# Editing a minibinder against an anti-sigma B factor antagonist

The starting design is a 74-residue minibinder that rests its second and third helices against the anti-sigma B factor antagonist from Umezawaea.

Target sequence: MTNVPPPTTAAEDVVVVVSGGDLDMDGASDLSIDLGLAISARPRAVIADLTAVRFLSAAGLSALERAHHHADAVHSRLAVVAAQRCVLLPLALTRLDAVLTMFRDLSAARTFVNDLLGAELGP

Starting design: MKEITIKEMQKYVEIVYRELEKKDKKGKSKKEKLFEFFQFLMEELYEIFPEEDYNLTIKSLSKLEELVLKKAKQ

Computed backbone of the complex, before any changes:
């Protein structure tokens, strides 16, 4: 039973968590819950789409940091999507942008994830 | 590299507050003004931190947020 060029790249292998508005204490709590649920399902990748976020608090940064470590622990790849300065500046100032896998748009993150999954499947 | 102190945080919060007072805009909600305040503070720190070899932790950022909220309630 070795015929496993795995067709396991089904849509359930990649989960997109969309977050927007204000990632204050309440918004960060919601994000943490959504990311936790997505990562706990042990997909191959989780994409945190933050492109609609207008404010990123310390609580939101903490949620992303915890999600990164959680994803790493279950061998899931977390990708974060944001291009707006209200997200990028807090990440740069805390150097969390050096820890997270970051993309400026969802298309780039999906290409990265697909390339990652394709490498595991071979050519 | 050194972590930003509370005294330094208070200084930068005050500087940004004064700049935003000069740019008073009719019709903005308190929430909009607060987010603008945070945005300008982040921009100011981003210009300074590479030159000053400072570091900002999530804990320090949380303290900055507390200082900004305190100022906005005045």
């Amino acid at each position: 039973m070795t015929n496993v060029p795995p067709p396991t790249t089904a849509a359930e292998d990649v989960v997109v968590v969309v977050s927007g508005g204000d990632l204050d204490m309440d918004g960060a709590s919601d994000l943490s819950i959504d990311l936790g649920l997505a990562i706990s399902a042990r997909p191959r990748a989780v994409i945190a789409d933050l492109t609609a976020v207008r404010f990123l608090s310390a609580a939101g940064l903490s949620a992303l940091e915890r999600a990164h470590h959680h994803a790493d622990a279950v061998h899931s790849r977390l990708a974060v999507v944001a291009a707006q300065r209200c997200v990028l500046l807090p990440l740069a100032l805390t150097r969390l942008d050096a820890v997270l896998t970051m993309f400026r748009d969802l298309s780039a993150a999906r290409t990265f994830v697909n390339d990652l999954l394709g490498a595991e499947l071979g050519p | 590299m050194k972590e930003i102190t509370i005294k330094e945080m208070q200084k930068y919060v005050e500087i940004v507050y004064r700049e935003l007072e000069k740019k008073d805009k009719k019709g903005k909600s308190k929430k909009e003004k607060l987010f603008e305040f945070f945005q300008f503070l982040m921009e100011e720190l981003y210009e300074i931190f590479p030159e000053e070899d400072y570091n900002l932790t999530i804990k320090s950022l949380s303290k900055l947020e507390e200082l900004v909220l305190k100022k906005a309630k005045q």

All structures here are computed, and each verdict on binding comes from a prediction of the interface, not a measurement.

On binder helix 2, Lys31 and Glu43 form salt bridges with target Asp22 and Arg85, respectively. Binder Phe35 and Phe38 lie against target Phe55, while binder Met42, Leu45, Tyr46 and Phe49 cover a hydrophobic patch around target Leu89 and Leu93. On helix 3, binder Ile58, Leu61 and Glu65 gather around target Ala58. Each round edits the template, meaning the best binder so far.

Round 1. Q: What happens with Lys31 to Met and Glu65 to Tyr together? A: The pair is predicted to destabilize the complex severely. Met cannot keep the salt bridge to target Asp22, and Tyr replaces a carboxylate that hydrogen-bonds to the backbone of target Ala58. The variant cannot be placed reliably, so its contacts are unknown, and neither edit can be singled out. The template stays.

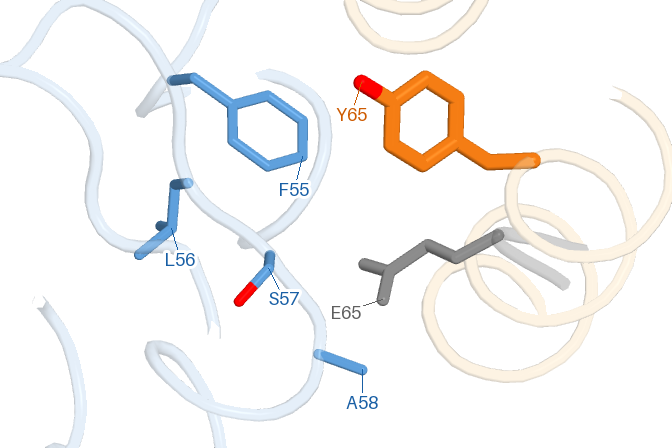
Glu65 to Tyr, overlaid on the earlier pose, with the old side chain gray, the new one orange and target Phe55 through Ala58 blue. Here and below, any dashes link polar atoms that lie close in one sampled model; the text counts only contacts that most of the models share.

Round 2. Q: What does Tyr54 to Lys do in the binder's loop? A: It scores about level with the template and is not kept. Tyr only grazes target Arg95, whereas Lys makes a backbone hydrogen bond to it and lies against target Leu93. Neighbouring binder residues add hydrogen bonds, but some packing on target Leu93, Thr94 and Ala58 is lost, so the changes may cancel.

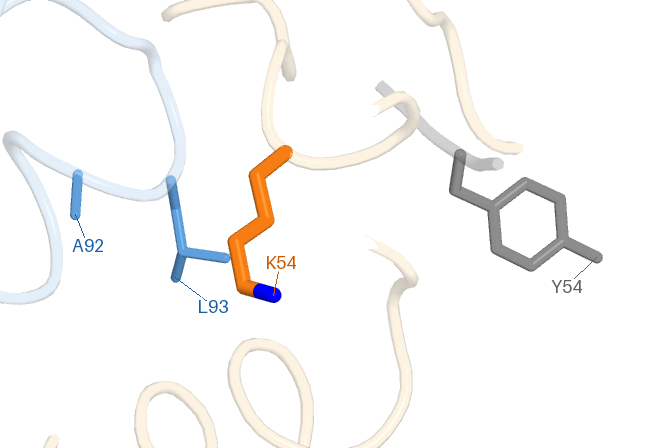
Tyr54 to Lys near target Ala92 and Leu93, with the old binder overlaid on the new pose.

Round 3. Q: How does Glu65 to Ala fare on helix 3? A: The modelled interaction gets much weaker, and the edit is dropped. Glu sits against target Ser57 and Ala58 and hydrogen-bonds to the latter's backbone; with Ala, no dependable pose emerges. Target Ala58 begins a helix, where exposed backbone NH groups tend to welcome a carboxylate, so Glu probably acts as a cap that a methyl group cannot replace.

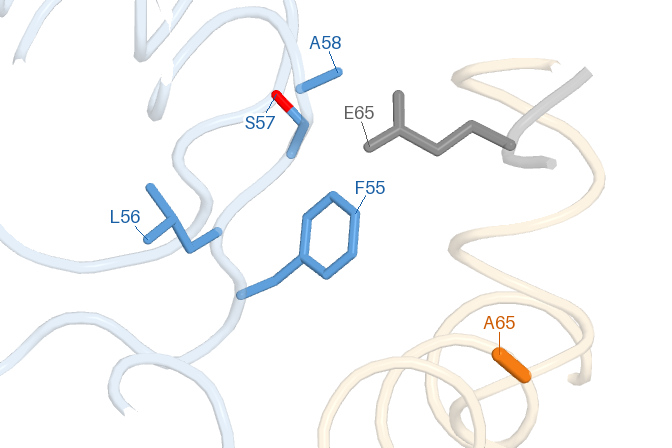
Glu65 to Ala, overlaid on the earlier pose beside target Phe55 through Ala58.

Round 4. Q: What comes of Lys31 to Ser with Phe38 to Met, both on helix 2? A: The variant scores far below the template and is set aside. Short, neutral Ser loses the salt bridge to target Asp22 and finds no steady partner. Met still touches target Phe55, though without an aromatic ring, and packing on target Ala92 and Leu93 thins. Either edit could be responsible.

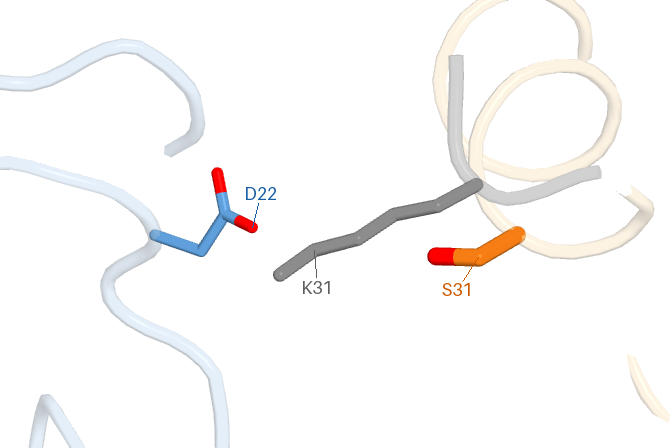
Lys31 to Ser, shown with target Asp22.

Round 5. Q: What about Phe35 to Ile on the same helix? A: This edit is predicted to stabilize the complex, and it enters the template. Phe touches both target Asp22 and Phe55, while Ile keeps only the hydrophobic partner, Phe55. Binder Lys31 gains a salt bridge to target Asp24, suggesting that the smaller side chain gives it better access to the acidic loop.

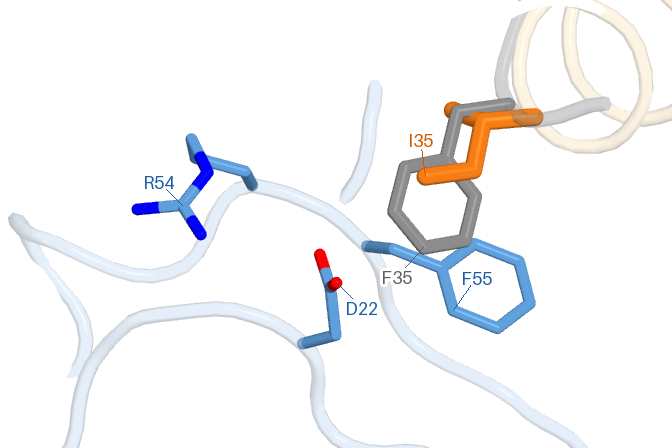
Phe35 to Ile among target Asp22, Arg54 and Phe55.

Round 6. Q: How do Glu43 to Phe and Leu45 to Phe play out further along helix 2? A: Together they make the modelled interaction far weaker, so neither is kept. Binder Phe43 lies against target Arg85 and Leu89 but cannot form Glu's salt bridge, and binder Phe45 still meets target Leu93. Binder Gln39 trades target Cys86 for a hydrogen bond to the backbone of target Arg54, while binder Met42 and Phe49 lose target Leu89 and Leu93, respectively. Lost charge pairing, crowding or both may be the cause.

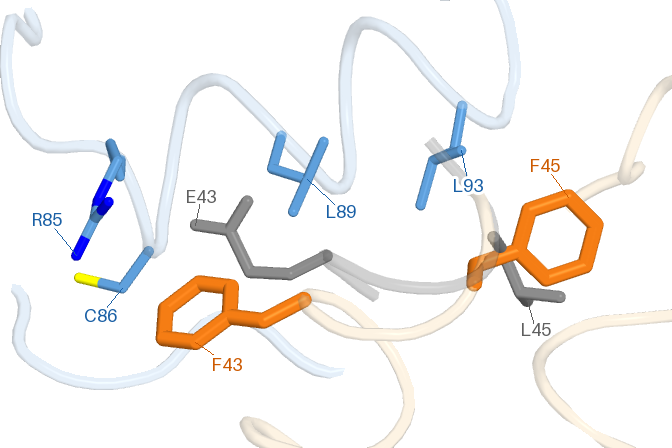
Glu43 to Phe and Leu45 to Phe, with target Arg85, Cys86, Leu89 and Leu93.

Round 7. Q: What follows from Tyr54 to Asp in the loop? A: A large destabilization is predicted, and Tyr stays. Its faint touch on target Arg95 gives way to no lasting contact. Elsewhere, binder Leu56 gains a backbone hydrogen bond with target Leu93, and binder Ile58 reaches target Thr94. These contacts do not explain the drop.

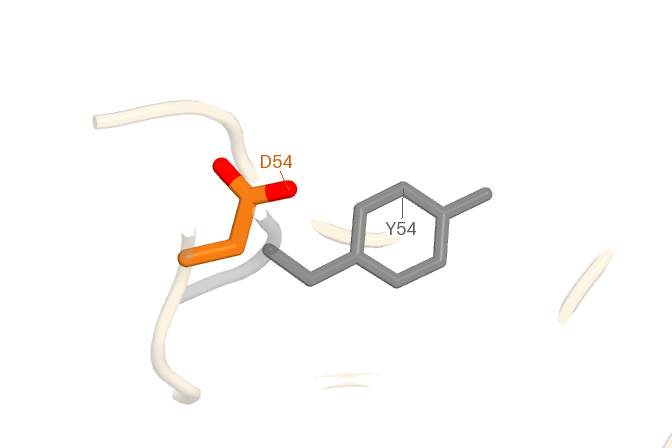
Tyr54 to Asp, with no target residue near enough to draw.

Round 8. Q: How does the design respond to Lys31 to Asn plus Glu65 to Arg? A: It falls far below the template, which is retained. Asn lacks the charge that pairs with target Asp22 and Asp24, and Arg cannot accept the hydrogen bond from target Ala58 as Glu presumably does. Both losses plausibly matter, but there is no trustworthy pose to inspect.

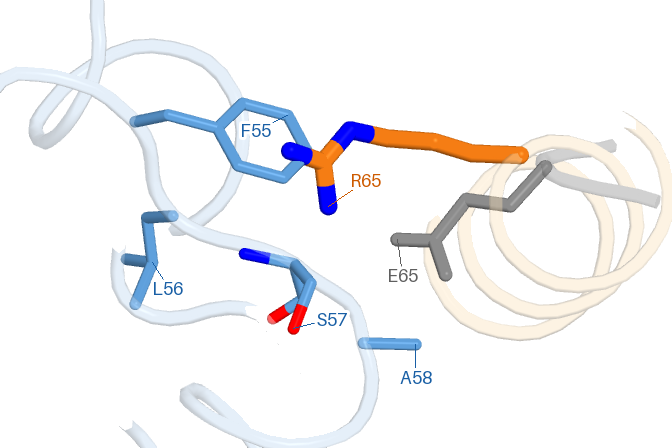
Glu65 to Arg, superimposed on the earlier pose near target Phe55 through Ala58.

Round 9. Q: What do Gln39 to Asn on helix 2 and Leu61 to Ile on helix 3 bring? A: The modelled interaction gets stronger, and both join the template. Where Gln rests on target Cys86, the shorter Asn hydrogen-bonds to the backbone of target Arg54. Ile, branched closer to its backbone, keeps target Ala58 and Leu61 and adds target Thr94. Binder Met42 moves from target Leu89 to Pro90, and binder Glu43 settles against target Arg85. A closer fit is plausible, though the credit cannot be divided.

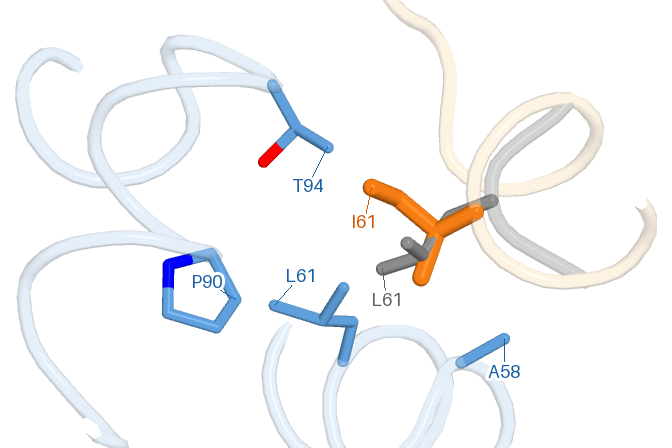
Binder Leu61 to Ile, with target Ala58, Leu61, Pro90 and Thr94.

Round 10. Q: What is the effect of Glu65 to Pro? A: It is predicted to destabilize the complex greatly and is discarded. Pro has no side-chain group to hydrogen-bond with target Ala58 and may also distort helix 3. The binder's placement is too uncertain to tell.

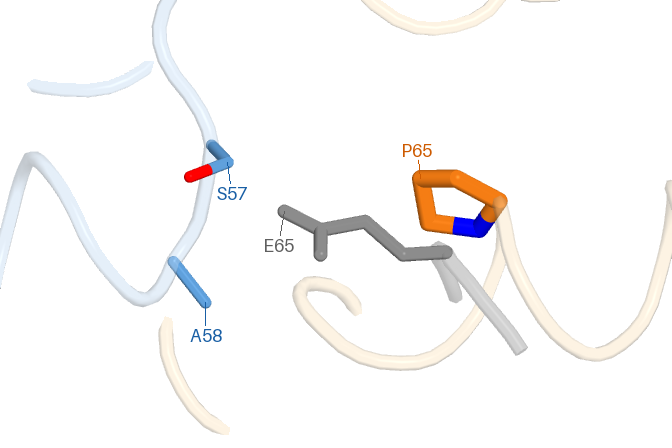
Glu65 to Pro, overlaid on the earlier pose beside target Ser57 and Ala58.

Round 11. Q: Where does Ser62 to Asp on helix 3 leave the design? A: The modelled interaction is essentially unchanged, so Ser remains. Asp sits against target Ala58, which Ser merely brushes, but it adds no hydrogen bond or salt bridge. The extra contact seems to be worth little.

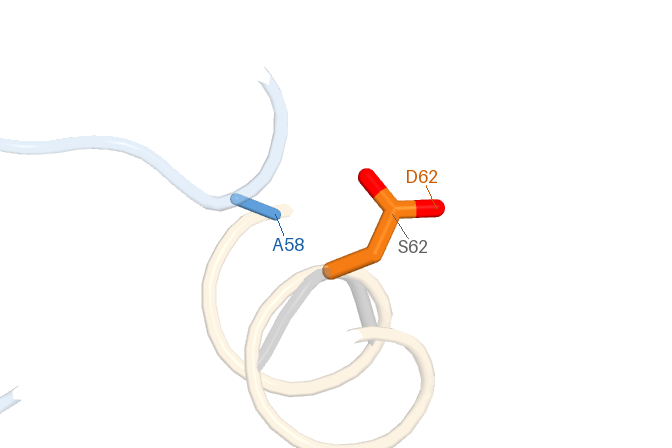
Ser62 to Asp next to target Ala58.

Round 12. Q: How does Asn55 to Thr fare in the binder's loop? A: It roughly ties with the template and is not adopted. Asn hardly reaches target Arg95, while Thr hydrogen-bonds to it and lies against both it and target Thr94. The new bond may only repay the cost of displacing water.

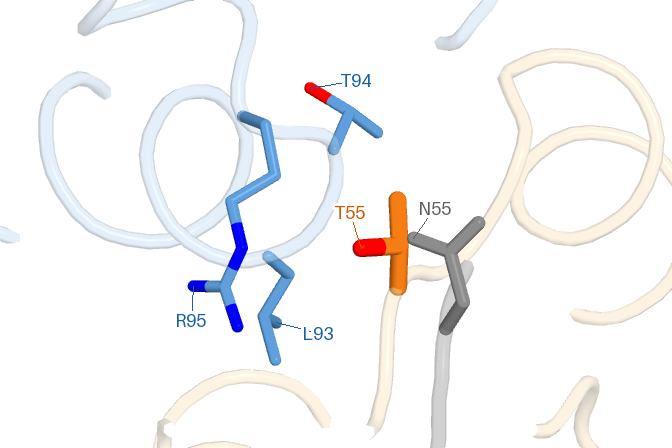
Asn55 to Thr alongside target Leu93, Thr94 and Arg95.

Round 13. Q: What if Phe38 to Tyr accompanies Asn55 to Thr? A: Predicted stability holds about steady, and the template stands. Tyr preserves the ring contact with target Phe55 and adds a hydrogen bond to the backbone of target Leu56, while Thr again bonds to target Arg95. The added hydroxyl appears tolerated, without evident benefit.

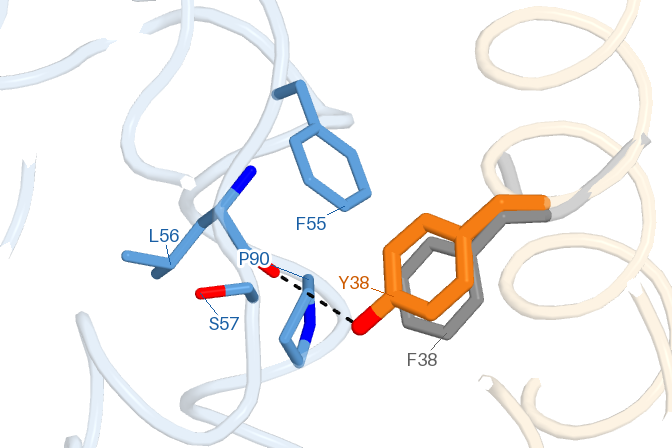
Phe38 to Tyr, with target Phe55, Leu56, Ser57 and Pro90.

Round 14. Q: What results from Lys31 to Arg with Ser62 to Asp? A: The pair scores far below the template and is dropped. The binder shifts, the salt bridges from position 31 to target Asp22 and Asp24 vanish, and neither new residue holds a contact. Since Ser62 to Asp alone changes little, Arg is the likelier cause, suggesting that side-chain shape matters here as well as charge.

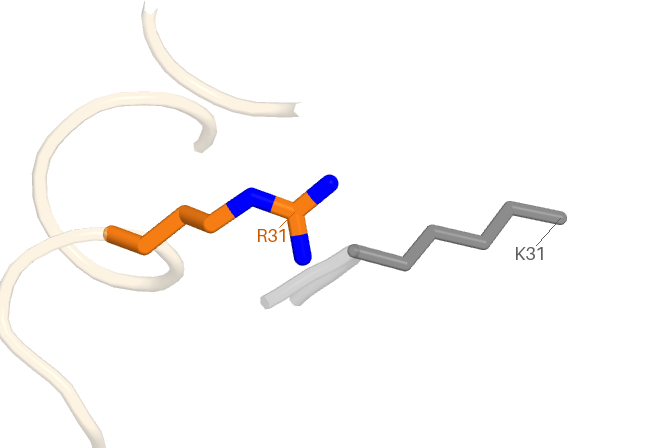
Lys31 to Arg, with the old binder overlaid on the new pose and no target residue close enough to show.

Round 15. Q: What does Glu65 to Lys do? A: The modelled interaction becomes much weaker, and Glu stays. No reliable pose is found. Like every other replacement tried here, Lys lacks the carboxylate that seems to anchor the binder at the backbone of target Ala58.

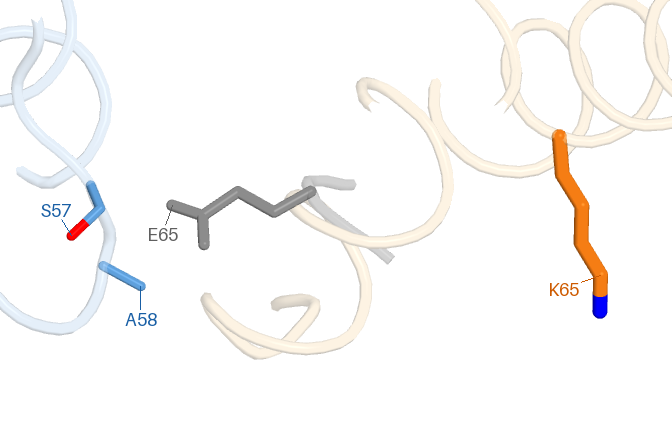
Glu65 to Lys, superimposed on the earlier pose near target Ser57 and Ala58.

Round 16. Q: How does Met42 to Gln on helix 2 turn out? A: It is predicted to destabilize the complex sharply and is not kept. Gln touches target Pro90 and Leu93 just as Met does, but placing an amide against that nonpolar patch is probably costly. Binder Asn39 also loses its hydrogen bond to target Arg54, and binder Leu45 leaves target Leu93.

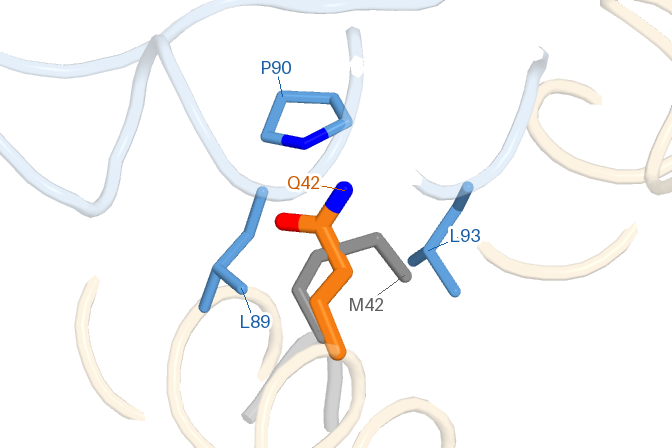
Met42 to Gln beside target Leu89, Pro90 and Leu93.

The best design is the template from round 9, carrying Phe35 to Ile, Gln39 to Asn and Leu61 to Ile. It scores far above the start, and its interface is predicted with confidence.

Final design: MKEITIKEMQKYVEIVYRELEKKDKKGKSKKEKLIEFFNFLMEELYEIFPEEDYNLTIKSISKLEELVLKKAKQ

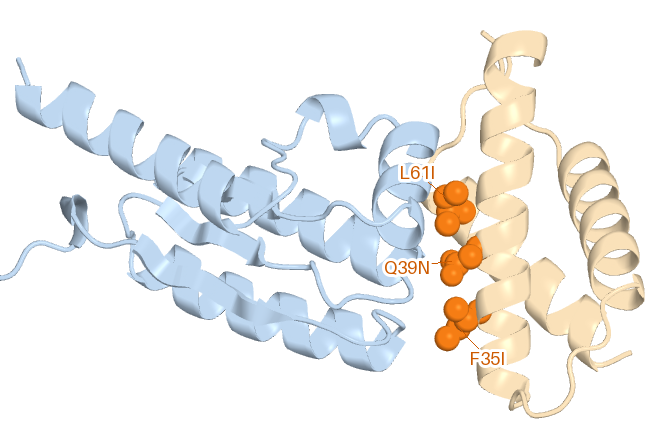
The whole final complex, with the target pale blue, the binder pale orange and side chains that differ from the start as orange spheres.

For this target, the predictions favor a hydrophobic centre held by specific polar contacts. Binder Met42, Leu45 and Tyr46 cover the patch around target Leu93. Ile at binder position 35 and an aromatic ring at 38 suit target Phe55. Binder Asn39 and Ile61 are favored as a pair, reaching the target's Arg54 backbone and Thr94.

The clearest polar preference is Glu at binder position 65, bonded to the backbone of target Ala58. Binder Lys31, facing target Asp22 and Asp24, and binder Glu43, facing target Arg85, also look worth keeping, though their evidence comes from paired edits. The predictions argue against replacing these anchors, putting polar Gln at binder position 42 or placing Asp at 54, and they show little reward for extra contacts at binder positions 55 and 62.